Researcher: The target is the polymerase beta nucleotidyltransferase domain-containing protein from Spirosoma, possibly just one domain of it.

Target sequence: MNAGLPNEILEQITTVFQRNEAVEQAILYGSRAMGTHRLGSDIDLAVSGSGLTFSKLLSLMSQLEDLDLLYSFDVQQLEKITNADLIDHIKRVGICIYTASERANQA

Starting minibinder: MEREELIRRIREIRREYEGTPPEAVARRLEKFLRNTPSDLEEALELIEHFRRKYSGDRALQEVIERLERMAEELERRARRQ

Here is the predicted structure of the unmutated complex.
Amino acid sequence: MNAGLPNEILEQITTVFQRNEAVEQAILYGSRAMGTHRLGSDIDLAVSGSGLTFSKLLSLMSQLEDLDLLYSFDVQQLEKITNADLIDHIKRVGICIYTASERANQA
Amino acid sequence: MEREELIRRIREIRREYEGTPPEAVARRLEKFLRNTPSDLEEALELIEHFRRKYSGDRALQEVIERLERMAEELERRARRQ
């Protein structure tokens, strides 16, 4: 539940994902997922969704940054990652913080 | 080819700015290019995102403009050859 971030911060972040229907899943990785982060470390997110375009990814980044949380966000498309070391890292330490199926599929 | 050349030039900029805030912008662009099969148009869109985000920071704007000129030149080269 903590995911290396306060619950209030996680709620604000997931609210942004909820407003962006193309986002089906979001995974936190990097130092915050490992618990090794320093003050000011980026929030590293891998997001997925079949309708997620690069333009929508940039819009998502802007919305996250507009939260004005004193955090920097690094957002990548999970399905497009080709760096093997990053893929292995996400598999080992990634924490799923959002799944759209829990809400969008209830209709 | 031009994408790989852009990555090499970004690394040179990172070494030049090592230990200073402008390095962080160049690092984020490099991470994006290394981790996904992004094209130069996507790199330019990300640079424009940084330009807007850091609009009030002169030192960051200088490195962002340098990155933008570099990526634009390489994008033009890629379109012709």
């Amino acid at each position: 539940m903590n995911a290396g971030l306060p619950n209030e911060i996680l709620e604000q972040i997931t609210t942004v994902f909820q407003r962006n229907e193309a986002v089906e899943q979001a995974i936190l990785y990097g130092s915050r997922a490992m618990g090794t982060h320093r003050l000011g470390s980026d929030i590293d997110l891998a997001v997925s969704g079949s309708g997620l375009t690069f333009s929508k990814l940039l819009s998502l980044m802007s919305q996250l940054e507009d939260l004005d949380l004193l955090y920097s966000f690094d957002v990548q498309q999970l399905e497009k990652i080709t760096n093997a070391d990053l893929i292995d890292h996400i598999k080992r330490v990634g924490i799923c913080i959002y799944t759209a199926s829990e809400r969008a599929n209830q209709a | 080819m031009e994408r790989e050349e852009l990555i090499r030039r970004i690394r040179e900029i990172r070494r030049e700015y090592e230990g200073t805030p402008p390095e962080a912008v160049a690092r984020r662009l490099e991470k994006f290019l290394r981790n996904t099969p992004s094209d130069l148009e996507e790199a330019l869109e990300l640079i424009e995102h940084f330009r807007r985000k850091y609009s009030g920071d002169r030192a960051l704007q200088e490195v962002i403009e340098r990155l933008e000129r570099m990526a634009e030149e390489l994008e033009r080269r890629a379109r012709r050859q």

Modeller: All structures and changes in binding here are computed, and none is confirmed by measurement.

Researcher: The first candidate makes the binder edits R27A, F32V, E62R and E65A. In helix 2, Arg27 forms a salt bridge with target Asp42, and Phe32 rests on target Phe54. The helix 4 glutamates make no lasting contact. Is predicted binding better, worse or the same?

Modeller: Worse, with no reliable placement on the target. Shortening the side chains at 27 and 32 could remove both charge pairing and hydrophobic contact. The starting design remains the parent sequence.

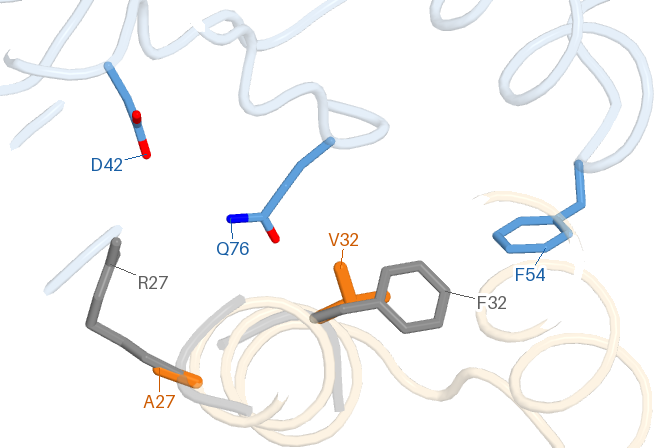
F32V and R27A near target Asp42, Phe54 and Gln76, with old side chains gray, new ones orange and target residues blue. Throughout, dashed lines are the polar contacts of just the one model drawn; some don't hold up in repeat predictions, and the text doesn't count them.

Researcher: Next are R27L, E45D and K53R. Arg27 pairs with target Asp42, while in helix 3 Glu45 touches target Phe54 and Lys53 pairs with target Glu65. Would predicted binding be weaker or stronger?

Modeller: Probably neither, so the parent sequence stays. Asp45 and Arg53 keep those partners, Arg53 adds a hydrogen bond to the Glu65 backbone, and binder Leu46 settles against target Met61. Leu27 loses the salt bridge, which may be dispensable or offset by these gains.

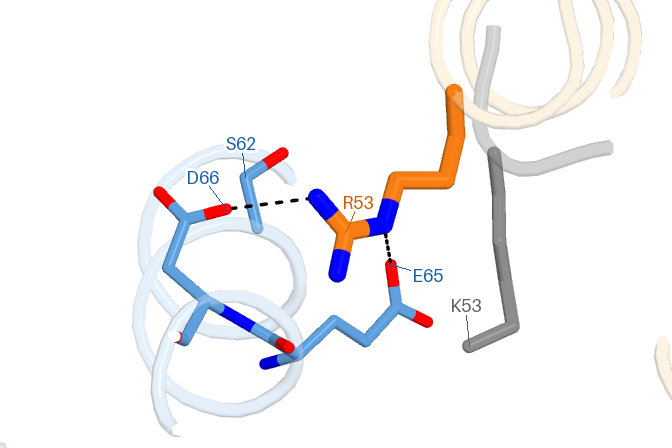
K53R beside target Ser62, Glu65 and Asp66.

Researcher: True or false: F32A alone, replacing the ring that lies against target Phe54, would cost some binding.

Modeller: True, binding is predicted to fall, and the pose becomes uncertain. Alanine is probably too small to cover that hydrophobic target ring.

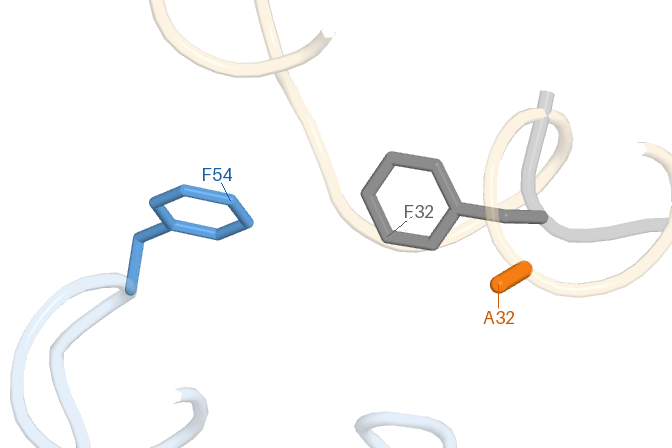
F32A beside target Phe54.

Researcher: Characterise R28K, E42L, L46F and K53R together. Arg28, in helix 2, pairs with target Glu65 and hydrogen bonds to the target's Phe73 backbone. In helix 3, Glu42 touches target Phe54, Leu46 grazes target Leu58 and Met61, and Lys53 pairs with target Glu65.

Modeller: Unfavourable: predicted binding suffers, with no dependable pose. Lysine at 28 keeps the charge but offers fewer hydrogen bonding options than arginine. That may matter, though the other edits could share the blame.

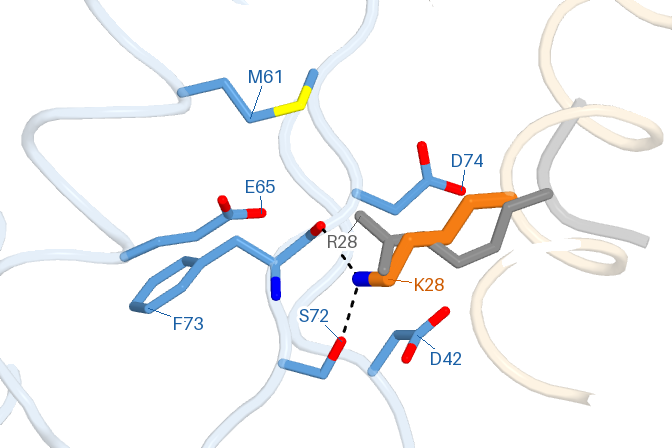
R28K among target Asp42, Met61, Glu65, Ser72, Phe73 and Asp74.

Researcher: His49, in helix 3, lies against target Met61 and Ser62 and hydrogen bonds to target Ser62 and Glu65. Is the predicted effect of H49I on affinity positive, negative or null?

Modeller: Negative, and the binder finds no convincing position. Isoleucine's side chain cannot make hydrogen bonds, so this site seems to need more than hydrophobic bulk.

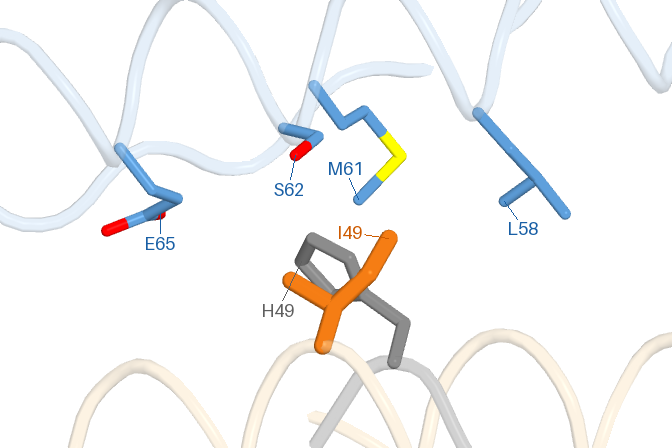
H49I near target Leu58, Met61, Ser62 and Glu65.

Researcher: Take R28K, R34W, E42K and L46K. Arg28 holds the target's Glu65 and Phe73 backbone, and Glu42 touches target Phe54. Arg34, in helix 2, only brushes target Asn83, as Leu46 does target Leu58 and Met61. Better, worse or the same?

Modeller: Worse, by prediction, with no settled pose. Arg28 is again missing, and Lys46 would put a charge beside hydrophobic target residues. Either could hurt.

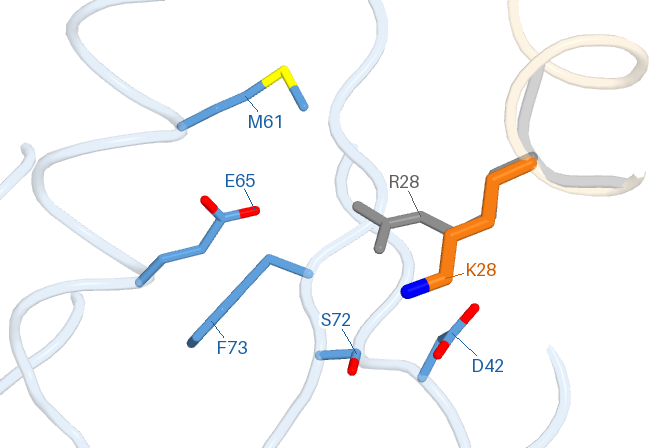
R28K, laid onto the earlier design's pose, near target Asp42, Met61, Glu65, Ser72 and Phe73.

Researcher: R27W, F32Y and L46F enlarge the residues that meet target Asp42, target Phe54 and, faintly, target Leu58 and Met61, respectively. Would this candidate bind weaker or stronger?

Modeller: Weaker, most likely, as no clear pose is predicted. The combined bulk may crowd the interface, or tyrosine's hydroxyl may sit poorly near target Phe54.

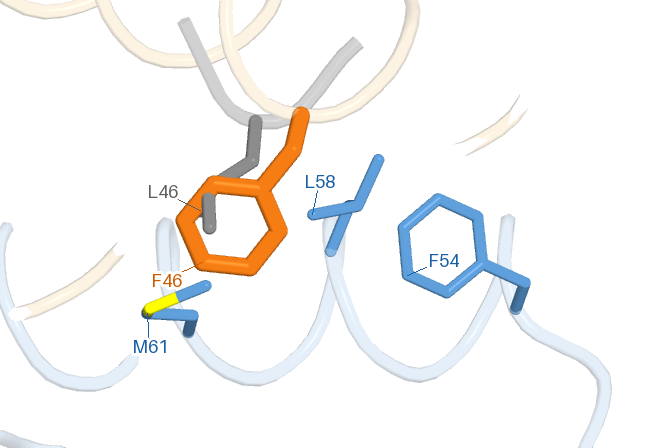
L46F near target Phe54, Leu58 and Met61.

Researcher: Lys31, in helix 2, pairs with target Asp44 and Asp74, Phe32 rests on target Phe54, and Phe50, in helix 3, has no stable target contact. True or false: K31R, F32L and F50L would cost binding.

Modeller: False; the predicted gain is large, and this becomes the parent sequence. Arg31 keeps both salt bridges, Leu32 still meets Phe54, and Leu50 makes no lasting target contact. Those unchanged partners don't explain the gain. Arginine may grip the carboxylates better, or the leucines may let the helices fit more snugly.

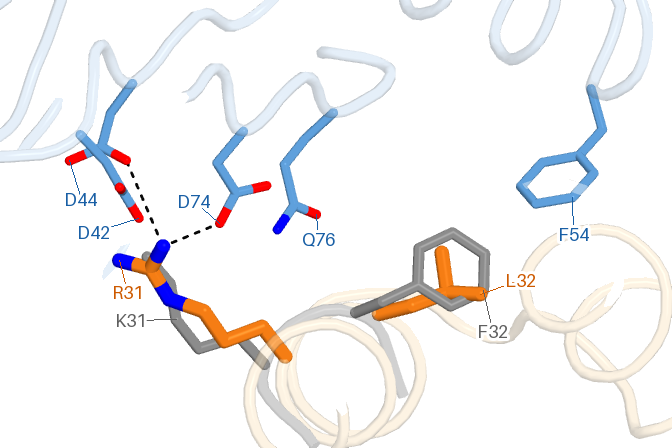
K31R and F32L with target Asp42, Asp44, Phe54, Asp74 and Gln76.

Researcher: Characterise R31K, N35D, T36V and R52E. Arg31 pairs with target Asp44 and Asp74. Asn35, ending helix 2, hydrogen bonds to the target's Thr82 backbone and Asn83 and touches target Leu86. Loop residue Thr36 meets target Lys80, and Arg52 has no regular partner.

Modeller: Strongly unfavourable: predicted binding drops and the pose is unreliable. Added negative charge may suit this largely acidic surface poorly, particularly with Asp35 beside the target's hydrophobic Leu86.

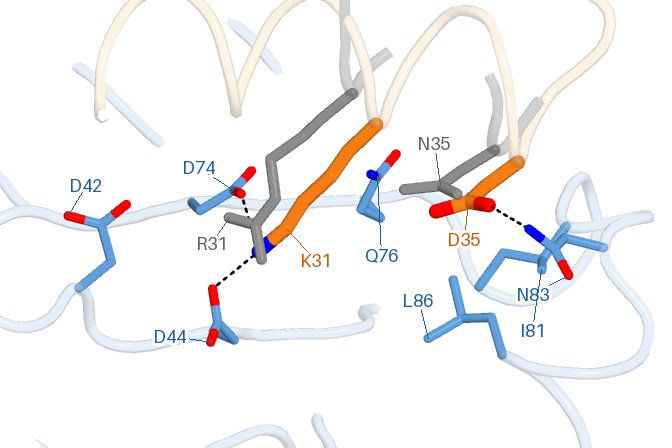
N35D and R31K near target Asp42, Asp44, Asp74, Gln76, Ile81, Asn83 and Leu86.

Researcher: Now L32K, E42R, L46M and H49Y. Leu32 and Glu42 touch target Phe54, Leu46 skims the target's Phe54, Leu58 and Met61 patch, and His49 hydrogen bonds to target Ser62 and Glu65. Positive, negative or null?

Modeller: Strongly negative in the prediction, with no trustworthy pose. Lys32 would bring charge into a hydrophobic contact, and tyrosine may be too long to reproduce histidine's bonds.

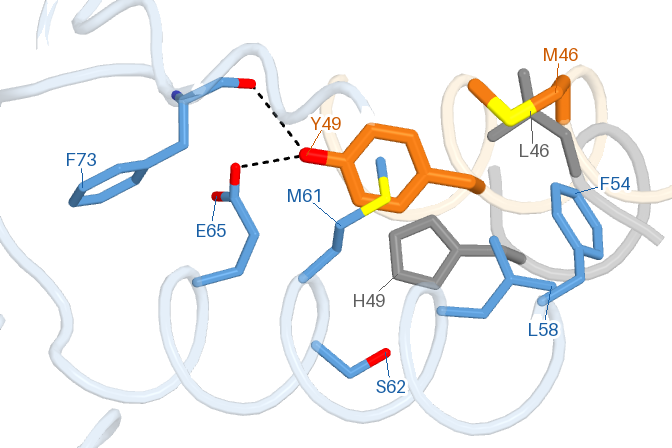
H49Y and L46M near target Phe54, Leu58, Met61, Ser62, Glu65 and Phe73.

Researcher: What about L32I, T36V, E45A and H49L? Leu32 and Glu45 lie on target Phe54, Thr36 on target Lys80, and His49 bonds to target Ser62 and Glu65. Better, worse or the same?

Modeller: Much worse, computationally, and the placement is uncertain. Like isoleucine earlier, leucine at 49 lacks side-chain hydrogen bonds, although the other edits may contribute.

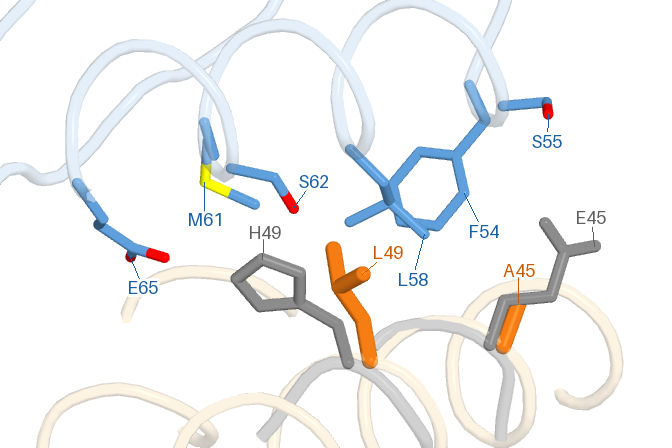
H49L and E45A, laid onto the earlier design's pose, near target Phe54, Ser55, Leu58, Met61, Ser62 and Glu65.

Researcher: In this parent sequence Arg28 pairs with target Asp74. Loop residue Pro37 touches target Lys80, Glu42 touches target Phe54, and Lys53 pairs with target Glu65. Would R28W, P37V, E42R and K53H bind weaker or stronger?

Modeller: Far weaker, most likely, with no firm pose predicted. Tryptophan is uncharged and histidine mostly so, which probably forfeits the salt bridges at 28 and 53.

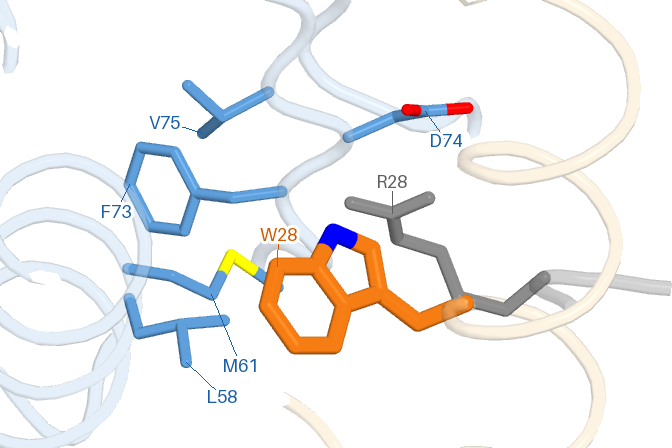
R28W near target Leu58, Met61, Phe73, Asp74 and Val75.

Researcher: Arg28 and Arg31 both engage target Asp74, and Arg31 also reaches target Asp44. Arg34 grazes target Asn83, and Glu42 touches target Phe54. True or false: R28P, R31T, R34F and E42A would cost binding.

Modeller: True, the predicted loss is large, and no credible pose emerges. The charges facing those aspartates disappear, and proline may also distort helix 2.

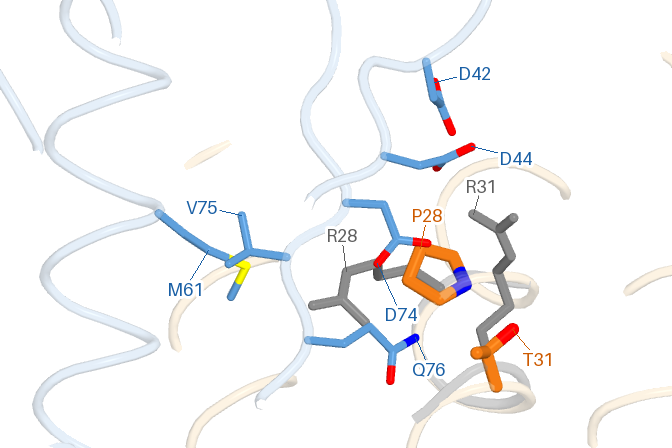
R31T and R28P, laid onto the earlier design's pose, near target Asp42, Asp44, Met61, Asp74, Val75 and Gln76.

Researcher: Characterise R28V alone, which replaces the arginine lying against and pairing with target Asp74.

Modeller: Unfavourable: modelled binding suffers. Val28 makes no sustained target contact, presumably because it has neither the reach nor the charge.

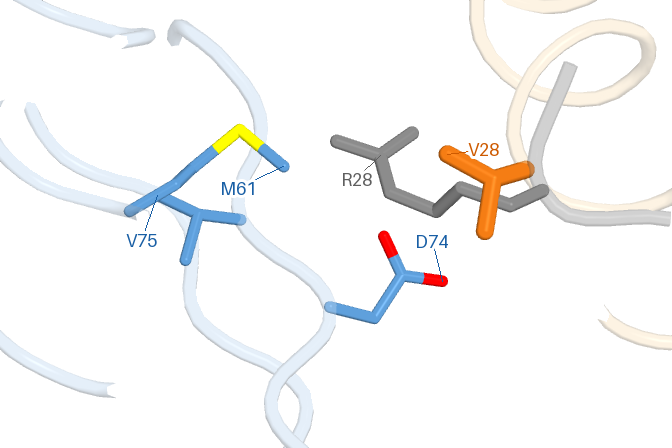
R28V near target Met61, Asp74 and Val75.

Researcher: Lys53 both leans on target Glu65 and forms a salt bridge with it. Is K53V positive, negative or null?

Modeller: Markedly negative for predicted affinity. Val53 still touches Glu65, but the salt bridge goes. Binder Glu45 gains contact with target Leu58, while His49 loses target Leu58 and its bond to target Ser62, and Pro37 loses target Lys80. A positive charge here seems to steady the wider interface, consistent with arginine being tolerated earlier.

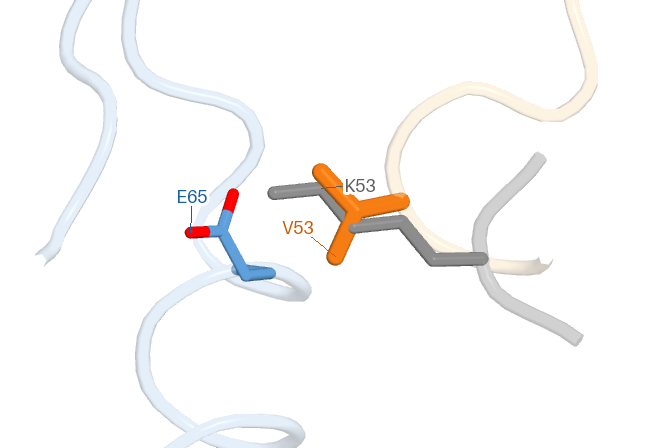
K53V beside target Glu65.

Researcher: Pro37, in the loop between helices 2 and 3, rests against target Lys80. Is P37D better, worse or the same?

Modeller: Better, as predicted, and it becomes the parent sequence. Asp37 forms a salt bridge and a backbone-to-backbone hydrogen bond with Lys80. Binder Glu42 now pairs with that lysine too, and Thr36 touches target Ile81. The gain probably comes from complementing a local positive charge, perhaps helped by the backbone NH that proline lacks.

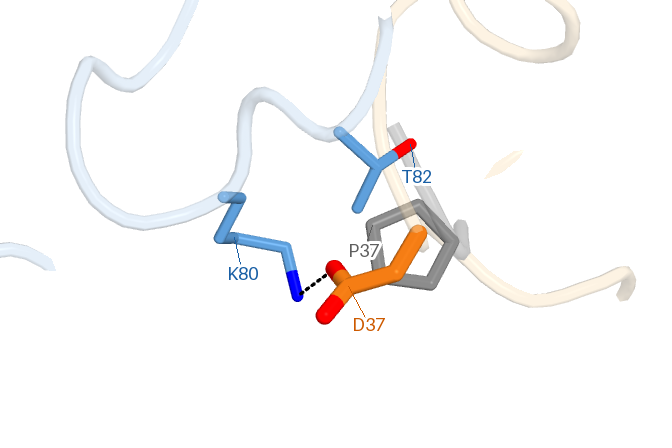
P37D near target Lys80 and Thr82.

Researcher: Next are N35V, E45K, L46F and Y54H. Asn35 makes backbone hydrogen bonds with target Thr82 and Asn83, bonds further to Asn83 and touches target Leu86. Glu45 meets target Phe54, and Leu46 skims target Phe54, Leu58 and Met61. Binder Tyr54 has no steady partner. Weaker or stronger?

Modeller: Stronger, most likely, and this prediction makes it the parent sequence. Val35 keeps the backbone bonds and nestles against Asn83 and Leu86. Phe46 now presses on Phe54 and Met61, Lys45 still meets Phe54, and His54 remains without a partner. Binder Arg31 trades target Asp44 for a hydrogen bond to target Tyr29. Fuller hydrophobic contact is a plausible reason, but no edit is isolated, and L46F also appears in two candidates predicted to bind worse.

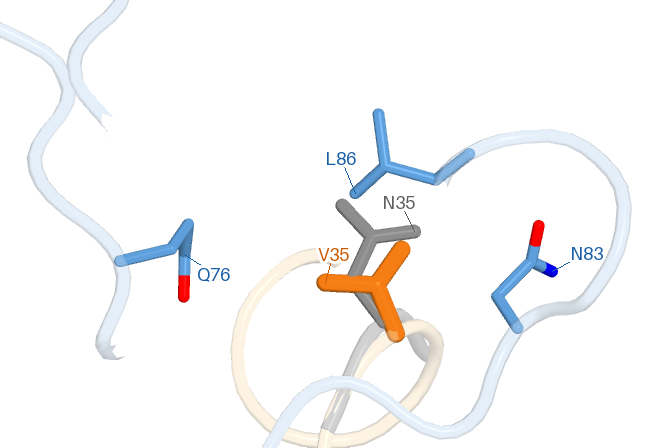
N35V near target Gln76, Asn83 and Leu86.

Researcher: Arg28 now pairs with target Asp42 and hydrogen bonds to the target's Phe73 backbone. True or false: R28H would cost binding.

Modeller: True, much of the predicted binding is lost, along with any dependable pose. Histidine is shorter and mostly neutral, so it probably cannot serve both partners.

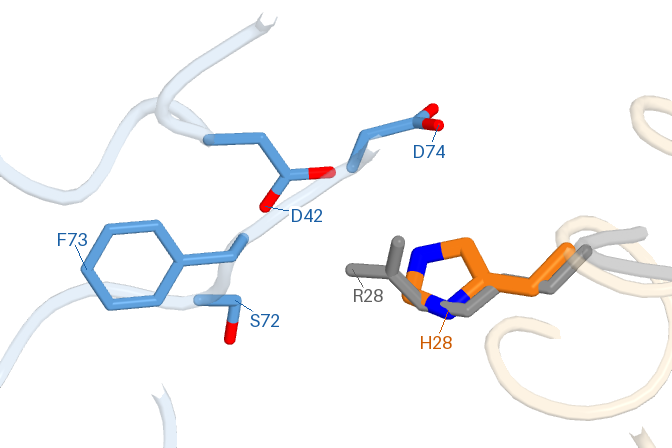
R28H near target Asp42, Ser72, Phe73 and Asp74.

Researcher: Arg31 hydrogen bonds to target Tyr29 and pairs with target Asp74. Characterise R31M.

Modeller: Unfavourable: computed binding suffers, and Met31 holds no steady target contact. Methionine offers length without charge or a hydrogen bond donor, which is apparently not enough.

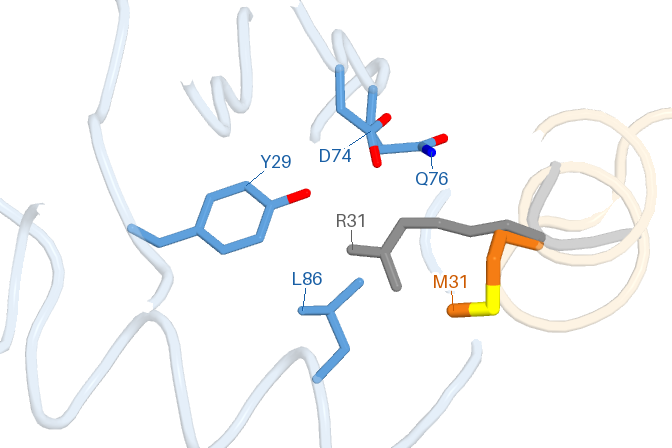
R31M near target Tyr29, Asp74, Gln76 and Leu86.

Researcher: Which design comes out best?

Modeller: The one carrying K31R, F32L, F50L, P37D, N35V, E45K, L46F and Y54H. It is predicted to bind far better than the start, with a confidently modelled interface.

Final sequence: MEREELIRRIREIRREYEGTPPEAVARRLERLLRVTDSDLEEALKFIEHLRRKHSGDRALQEVIERLERMAEELERRARRQ

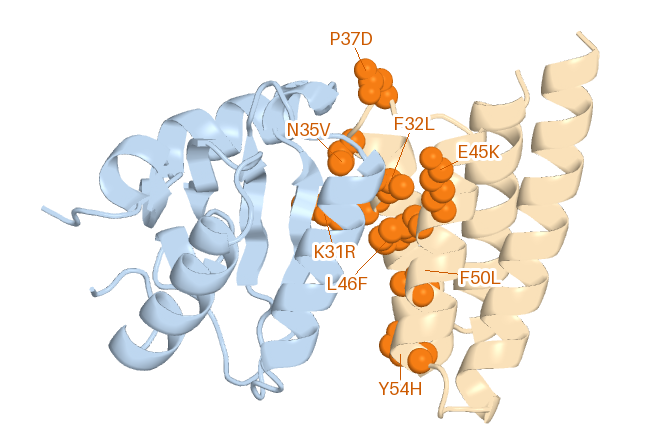
The whole final complex, with the target pale blue, the binder pale orange and side chains that differ from the start as orange spheres.

Researcher: What does this target want from a binder?

Modeller: The predictions favor long, positive side chains facing its acidic residues: binder Arg28 near target Asp42 and the Phe73 backbone, Arg31 at target Asp74 and Tyr29, and Lys53, or perhaps arginine, at target Glu65. Target Lys80 calls for the opposite charge, supplied by Asp37 and Glu42.

They also favor covering target Phe54 and Met61, with binder Leu32 and Phe46 as the hydrophobic residues and Lys45 alongside. Val35 suits target Leu86 while its backbone bonds to the neighbouring target loop. These choices arrive in groups, so their individual worth is less certain. His49 combines packing with hydrogen bonds to target Ser62 and Glu65, and every candidate replacing it fares worse.

The predictions argue against replacing Arg28, removing the charge at 31 or 53, shrinking position 32 to alanine, or putting a purely hydrophobic side chain at 49.